The target is a lipocalin-like domain-containing protein from Streptomyces.

Target sequence: MDKASQPTADPLLLAGTWKLLSLTSTEKGETTHPLGEDAHGQIMYTMDGCLSAQIGGSGGYIGYAGRYEFHNDVVVHHTIVGSTPQWENAALSRTVEFRDGLLILRAEPSNGLPAVTVVWKRLGR

Starting nanobody, numbered sequentially along its chain: QVQLQESGGGLVQAGGSLRLSCAASGSDVSSLAMGWYRQAPGKQREFVAISTKDLRVYAGSVKGRFTISRDNAKNTVYLQMNSLEPEDTAVYYCNVVKGYDEYWGQGTQVTVSA

All structures and effects below come from a structural model, so they are plausible predictions that no experiment has checked.

The first candidate, V57L/V97L, scores below the starting design. Binder V57 in CDR2 rests against target H71, N72 and V74, and V97 in CDR3 against target H78. With the leucines, the model cannot place the nanobody reliably. Both sites stay hydrophobic, so size or shape may be the problem.

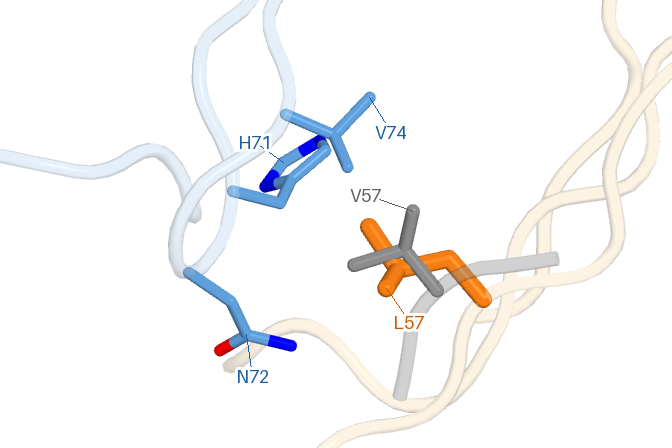
V57L beside target H71, N72 and V74, with the old side chain gray, the new one orange and target residues blue, as in all close-ups. Only one of the repeated predictions is pictured each time, with dashes for its possible hydrogen bonds; the discussion ignores those that don't recur across predictions.

A33D/I50P is predicted to be damaging. A33 in CDR1 grazes target V76, H78 and A91, while I50 in CDR2 brushes target E69 and H71. No dependable binding mode emerges afterwards. Aspartate may be hard to bury here, and proline may distort the backbone.

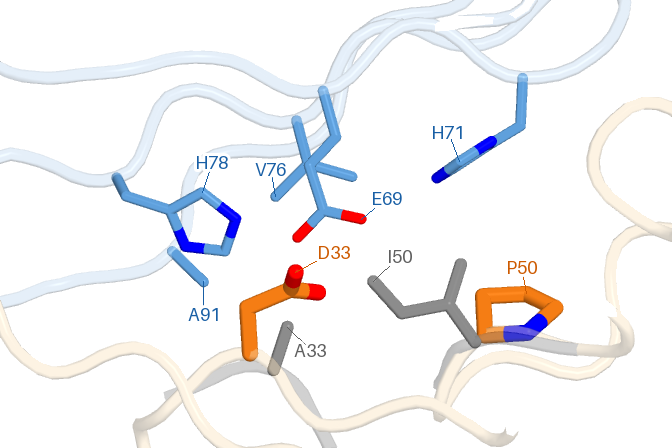
A33D/I50P on the earlier pose, with target E69, H71, V76, H78 and A91.

With S31I/V97I, the modelled interaction gets stronger, and this becomes the working design. Position 31 in CDR1 keeps its backbone-to-backbone hydrogen bond with target A91. Isoleucine at 97 retains valine's contact with target H78 and also reaches E69. It may fill the space better while keeping a beta-branched shape, though either mutation could supply the gain.

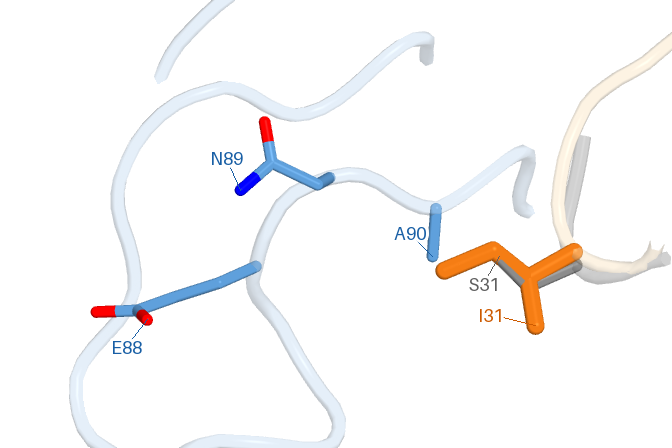
S31I near target E88, N89 and A90.

I31N/I97D scores far below the working design. Position 31 had bonded to target A91 through its backbone, and I97 had leaned on target E69 and H78, but the new arrangement is uncertain. Aspartate at 97 plausibly suffers from losing nonpolar surface and bringing negative charge near E69.

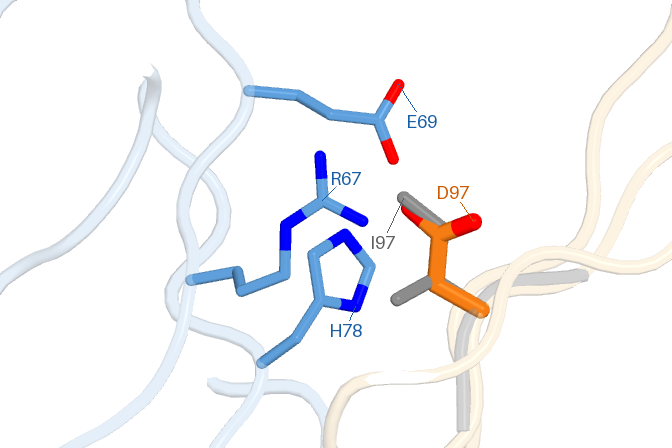
I97D on the earlier pose, with target R67, E69 and H78.

The modelled interaction gets much weaker with L32R/D54T. L32 in CDR1 lies against target A90, and D54 in CDR2 hydrogen-bonds to target S110. The candidate has no trustworthy pose. A long cation may suit the alanine poorly, or threonine may fail to replace aspartate's bond.

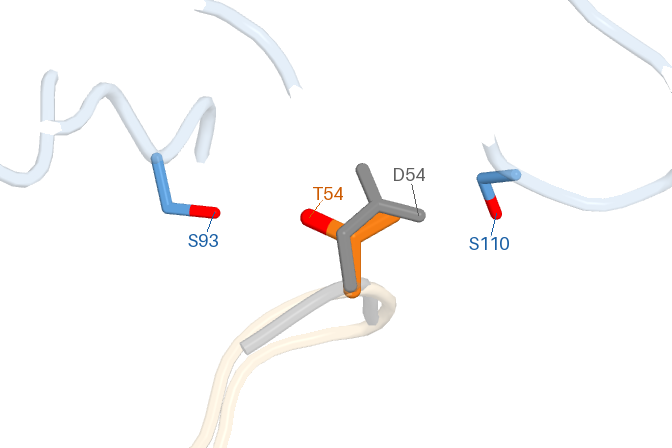
D54T on the earlier pose, with target S93 and S110.

D101N/E102D, in CDR3, is predicted to be advantageous and is carried forward. D101 had no stable partner, whereas N101 lightly touches target R67. The shorter acid at 102 preserves the salt bridge to R67, and binder framework Y37 gains contact with target P7. The shorter reach, the removal of a spare charge, or both may help.

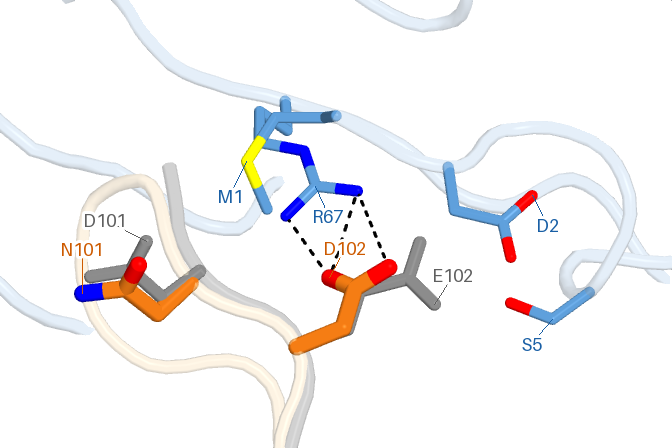
D101N/E102D with target M1, D2, S5 and R67.

I97M/G99S/Y100F scores well below the working design. Methionine at 97 keeps target H78 but exchanges E69 for R67. G99 only skimmed target R67 and I80, and serine there hydrogen-bonds to target N89. F100 meets target I80 as tyrosine did, while binder Y37 loses target P7. The new bond does not ensure a gain, perhaps because the loop fits less well without its glycine or isoleucine.

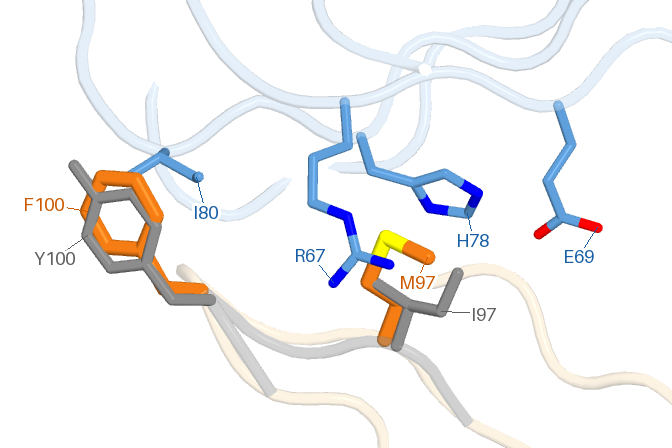
I97M and Y100F with target R67, E69, H78 and I80.

A33Q/D102Q is predicted to be highly damaging, and the model settles on no clear complex. Glutamine at 33 may crowd target V76, H78 and A91, which alanine only grazed. At 102, a neutral amide cannot reproduce the salt bridge to target R67.

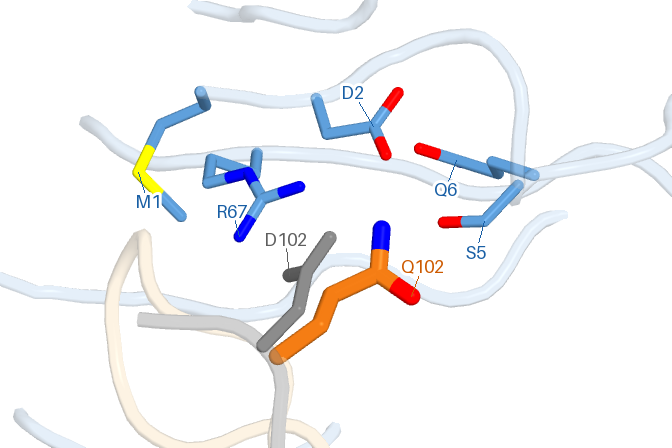
D102Q on the earlier pose, with target M1, D2, S5, Q6 and R67.

Under I97D/N101D, the modelled interaction weakens sharply. I97's contacts with target E69 and H78 and N101's light touch on target R67 give way to an unresolved pose. Both candidates containing D97 fare badly, which suggests, without isolating the cause, that an acid is unwelcome beside E69.

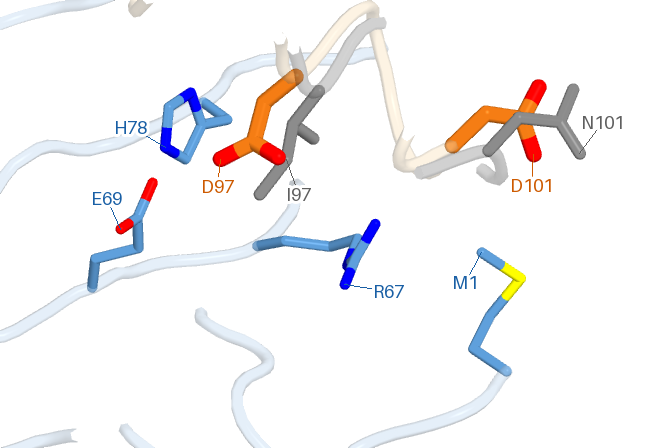
I97D/N101D on the earlier pose, with target M1, R67, E69 and H78.

K53R/Y100L scores below the working design. Either basic residue at 53 in CDR2 makes only glancing contact with target N111. Leucine at 100 keeps tyrosine's contact with target I80 and adds R67. These contacts do not explain the decline, although a flat ring might suit the site better.

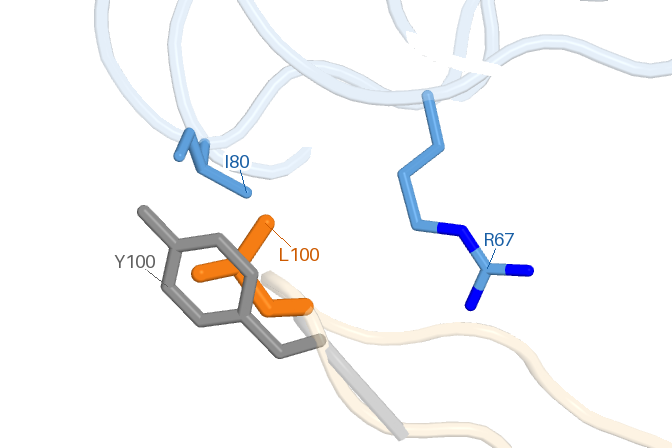
Y100L with target R67 and I80.

The prediction for I50P/G99A is severely damaging, with no reliable placement. I50 had brushed target E69 and H71, and G99 target R67 and I80. Proline removes a backbone hydrogen-bond donor and alanine restricts angles open to glycine, so the harm may lie in the nanobody's own conformation.

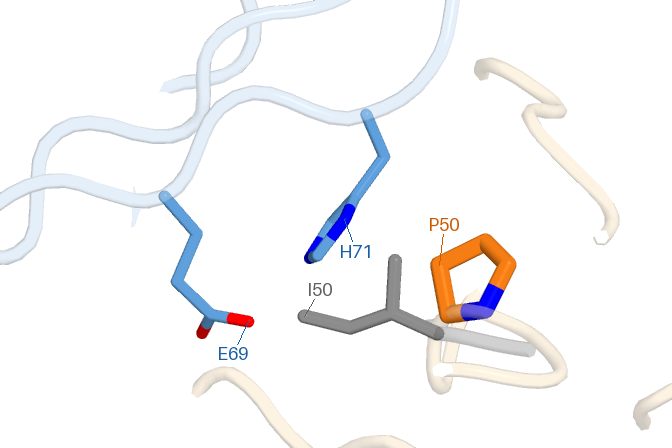
I50P on the earlier pose, with target E69 and H71.

I97H/N101D makes the modelled interaction weaker. Histidine stays against target H78 and replaces isoleucine's packing with target E69 by a hydrogen bond. D101 loses asparagine's faint contact with target R67, and binder Y37 leaves target P7. The polar bond may not repay the lost nonpolar fit, but the restored charge at 101 could also be responsible.

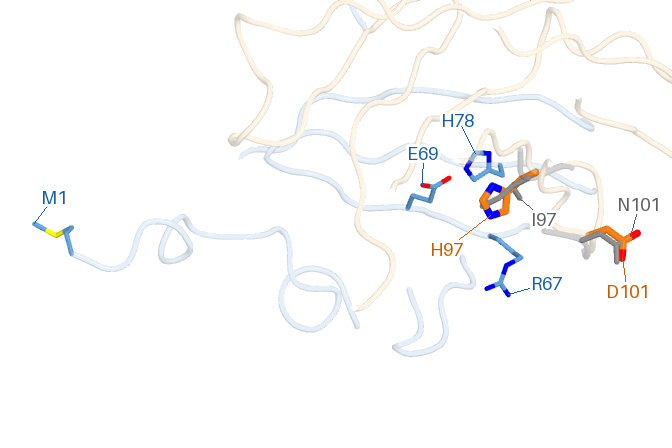
I97H/N101D with target M1, R67, E69 and H78.

L55T/D102F falls far below the working design and leaves the binding geometry uncertain. L55 in CDR2 covers target V74 and S93, and the smaller threonine offers less nonpolar surface. Phenylalanine at 102 has no charge to pair with target R67. Either loss could matter.

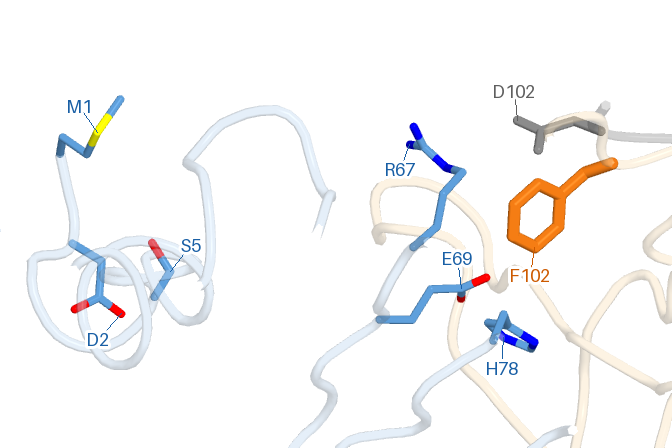
D102F with target M1, D2, S5, R67, E69 and H78.

Y58F, at the end of CDR2, scores above the working design and replaces it. The hydrogen bond to target N72 uses the binder's backbone, so it survives removal of the hydroxyl. Binder Y37 loses contact with target P7. The gain belongs to this single mutation, but the contacts offer no reason for it.

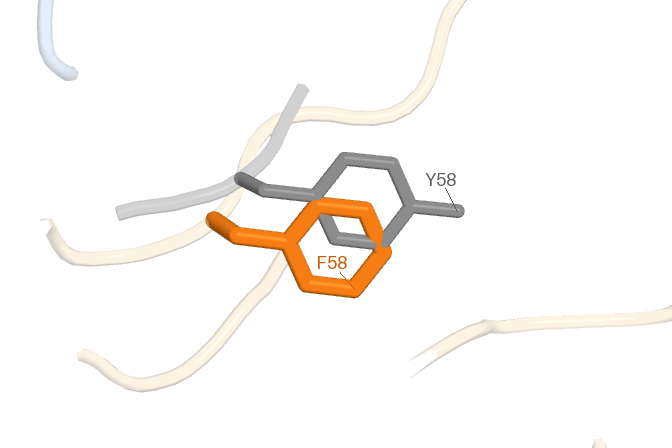
Y58F, with no target residue close enough to be drawn.

With G99E/D102Q, the modelled interaction becomes far weaker and no convincing pose remains. Glutamate adds bulk where glycine skimmed target R67 and I80, and glutamine removes the charge that paired with R67. An acid at 99 apparently does not compensate for losing the one at 102.

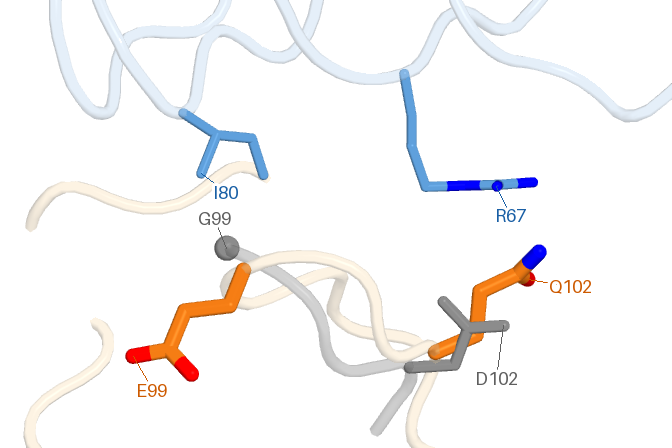
G99E/D102Q with target R67 and I80.

I97T/Y100W is predicted to be very damaging. I97, which in the working design touches target R67 and H78, keeps only H78 as threonine. W100 stays on target I80 and adds a backbone hydrogen bond to R67. Binder I31 regains its backbone bond with target A91, while binder I50 loses target E69. The added bonds may not offset the poorer packing.

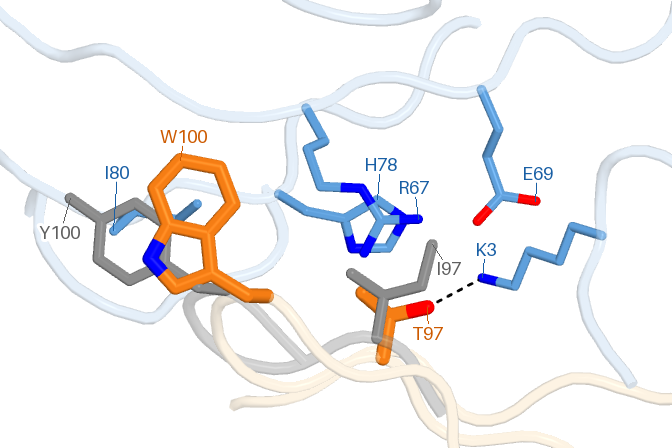
I97T/Y100W with target K3, R67, E69, H78 and I80.

T52H/Y100F strengthens the modelled interaction and becomes the working design. T52 in CDR2 touched target V76 and S93 and hydrogen-bonded to S93. Histidine keeps that bond, adds one to the backbone of target A91, and lies along A91, L92 and S93. F100 retains target I80. The nanobody shifts, with binder I97 gaining a backbone hydrogen bond to target H78 and binder L55 leaving target S93. Histidine's broad, polar ring is a plausible source of the gain, though it is not tested alone.

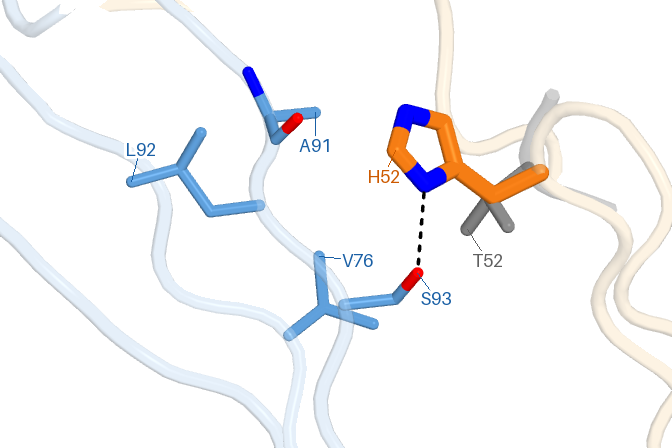
T52H with target V76, A91, L92 and S93.

I31V/K98R/F100Y scores above the working design and is kept. Position 31 only grazes target A91 before and after, as does 98 in CDR3 with target N89. The restored tyrosine sits on target I80 just as phenylalanine did. These unchanged contacts leave the improvement unexplained.

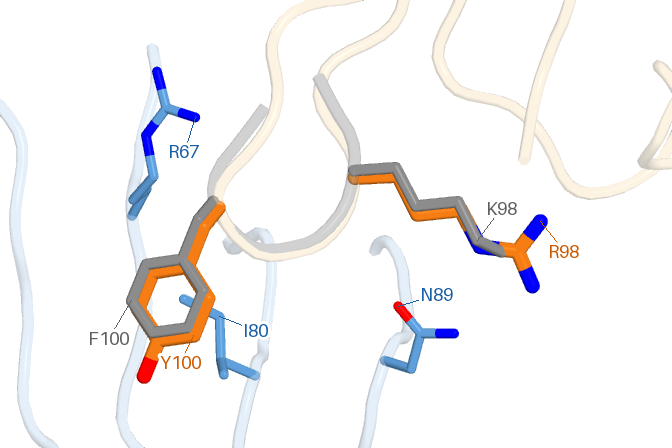
K98R and F100Y with target R67, I80 and N89.

This last candidate is the best overall, scoring far above the start with a confidently predicted interface. It carries S31V/T52H/Y58F/V97I/K98R/D101N/E102D.

Final nanobody: QVQLQESGGGLVQAGGSLRLSCAASGSDVSVLAMGWYRQAPGKQREFVAISHKDLRVFAGSVKGRFTISRDNAKNTVYLQMNSLEPEDTAVYYCNVIRGYNDYWGQGTQVTVSA

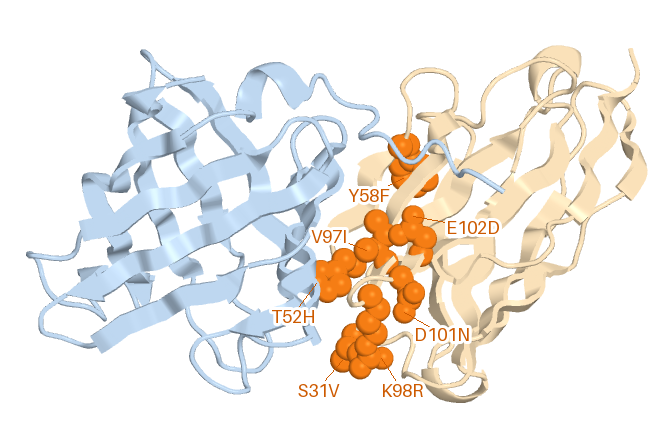
The final complex, with the target pale blue, the binder pale orange and side chains that differ from the start as orange spheres.

The predictions favor a binder that covers this target's strands with fitted, mostly nonpolar side chains and a few well-placed polar groups. In CDR2, H52 offers a hydrogen-bonding ring to target A91 through S93. Hydrophobic I50, L55 and V57, with framework F47, cover target E69, H71, N72 and V74. Position 58 bonds to target N72 through its backbone and prefers phenylalanine to tyrosine. In CDR3, the favored pattern is isoleucine at 97 against target H78, tyrosine or phenylalanine at 100 against target I80, and an acid at 102, preferably aspartate alongside N101, to pair with target R67.

The predictions disfavor polar or acidic residues at binder position 97, loss of the charge at 102, proline at 50, larger polar residues at 33 and replacement of G99. Each of these was tried only alongside other mutations, so its individual cost remains an inference.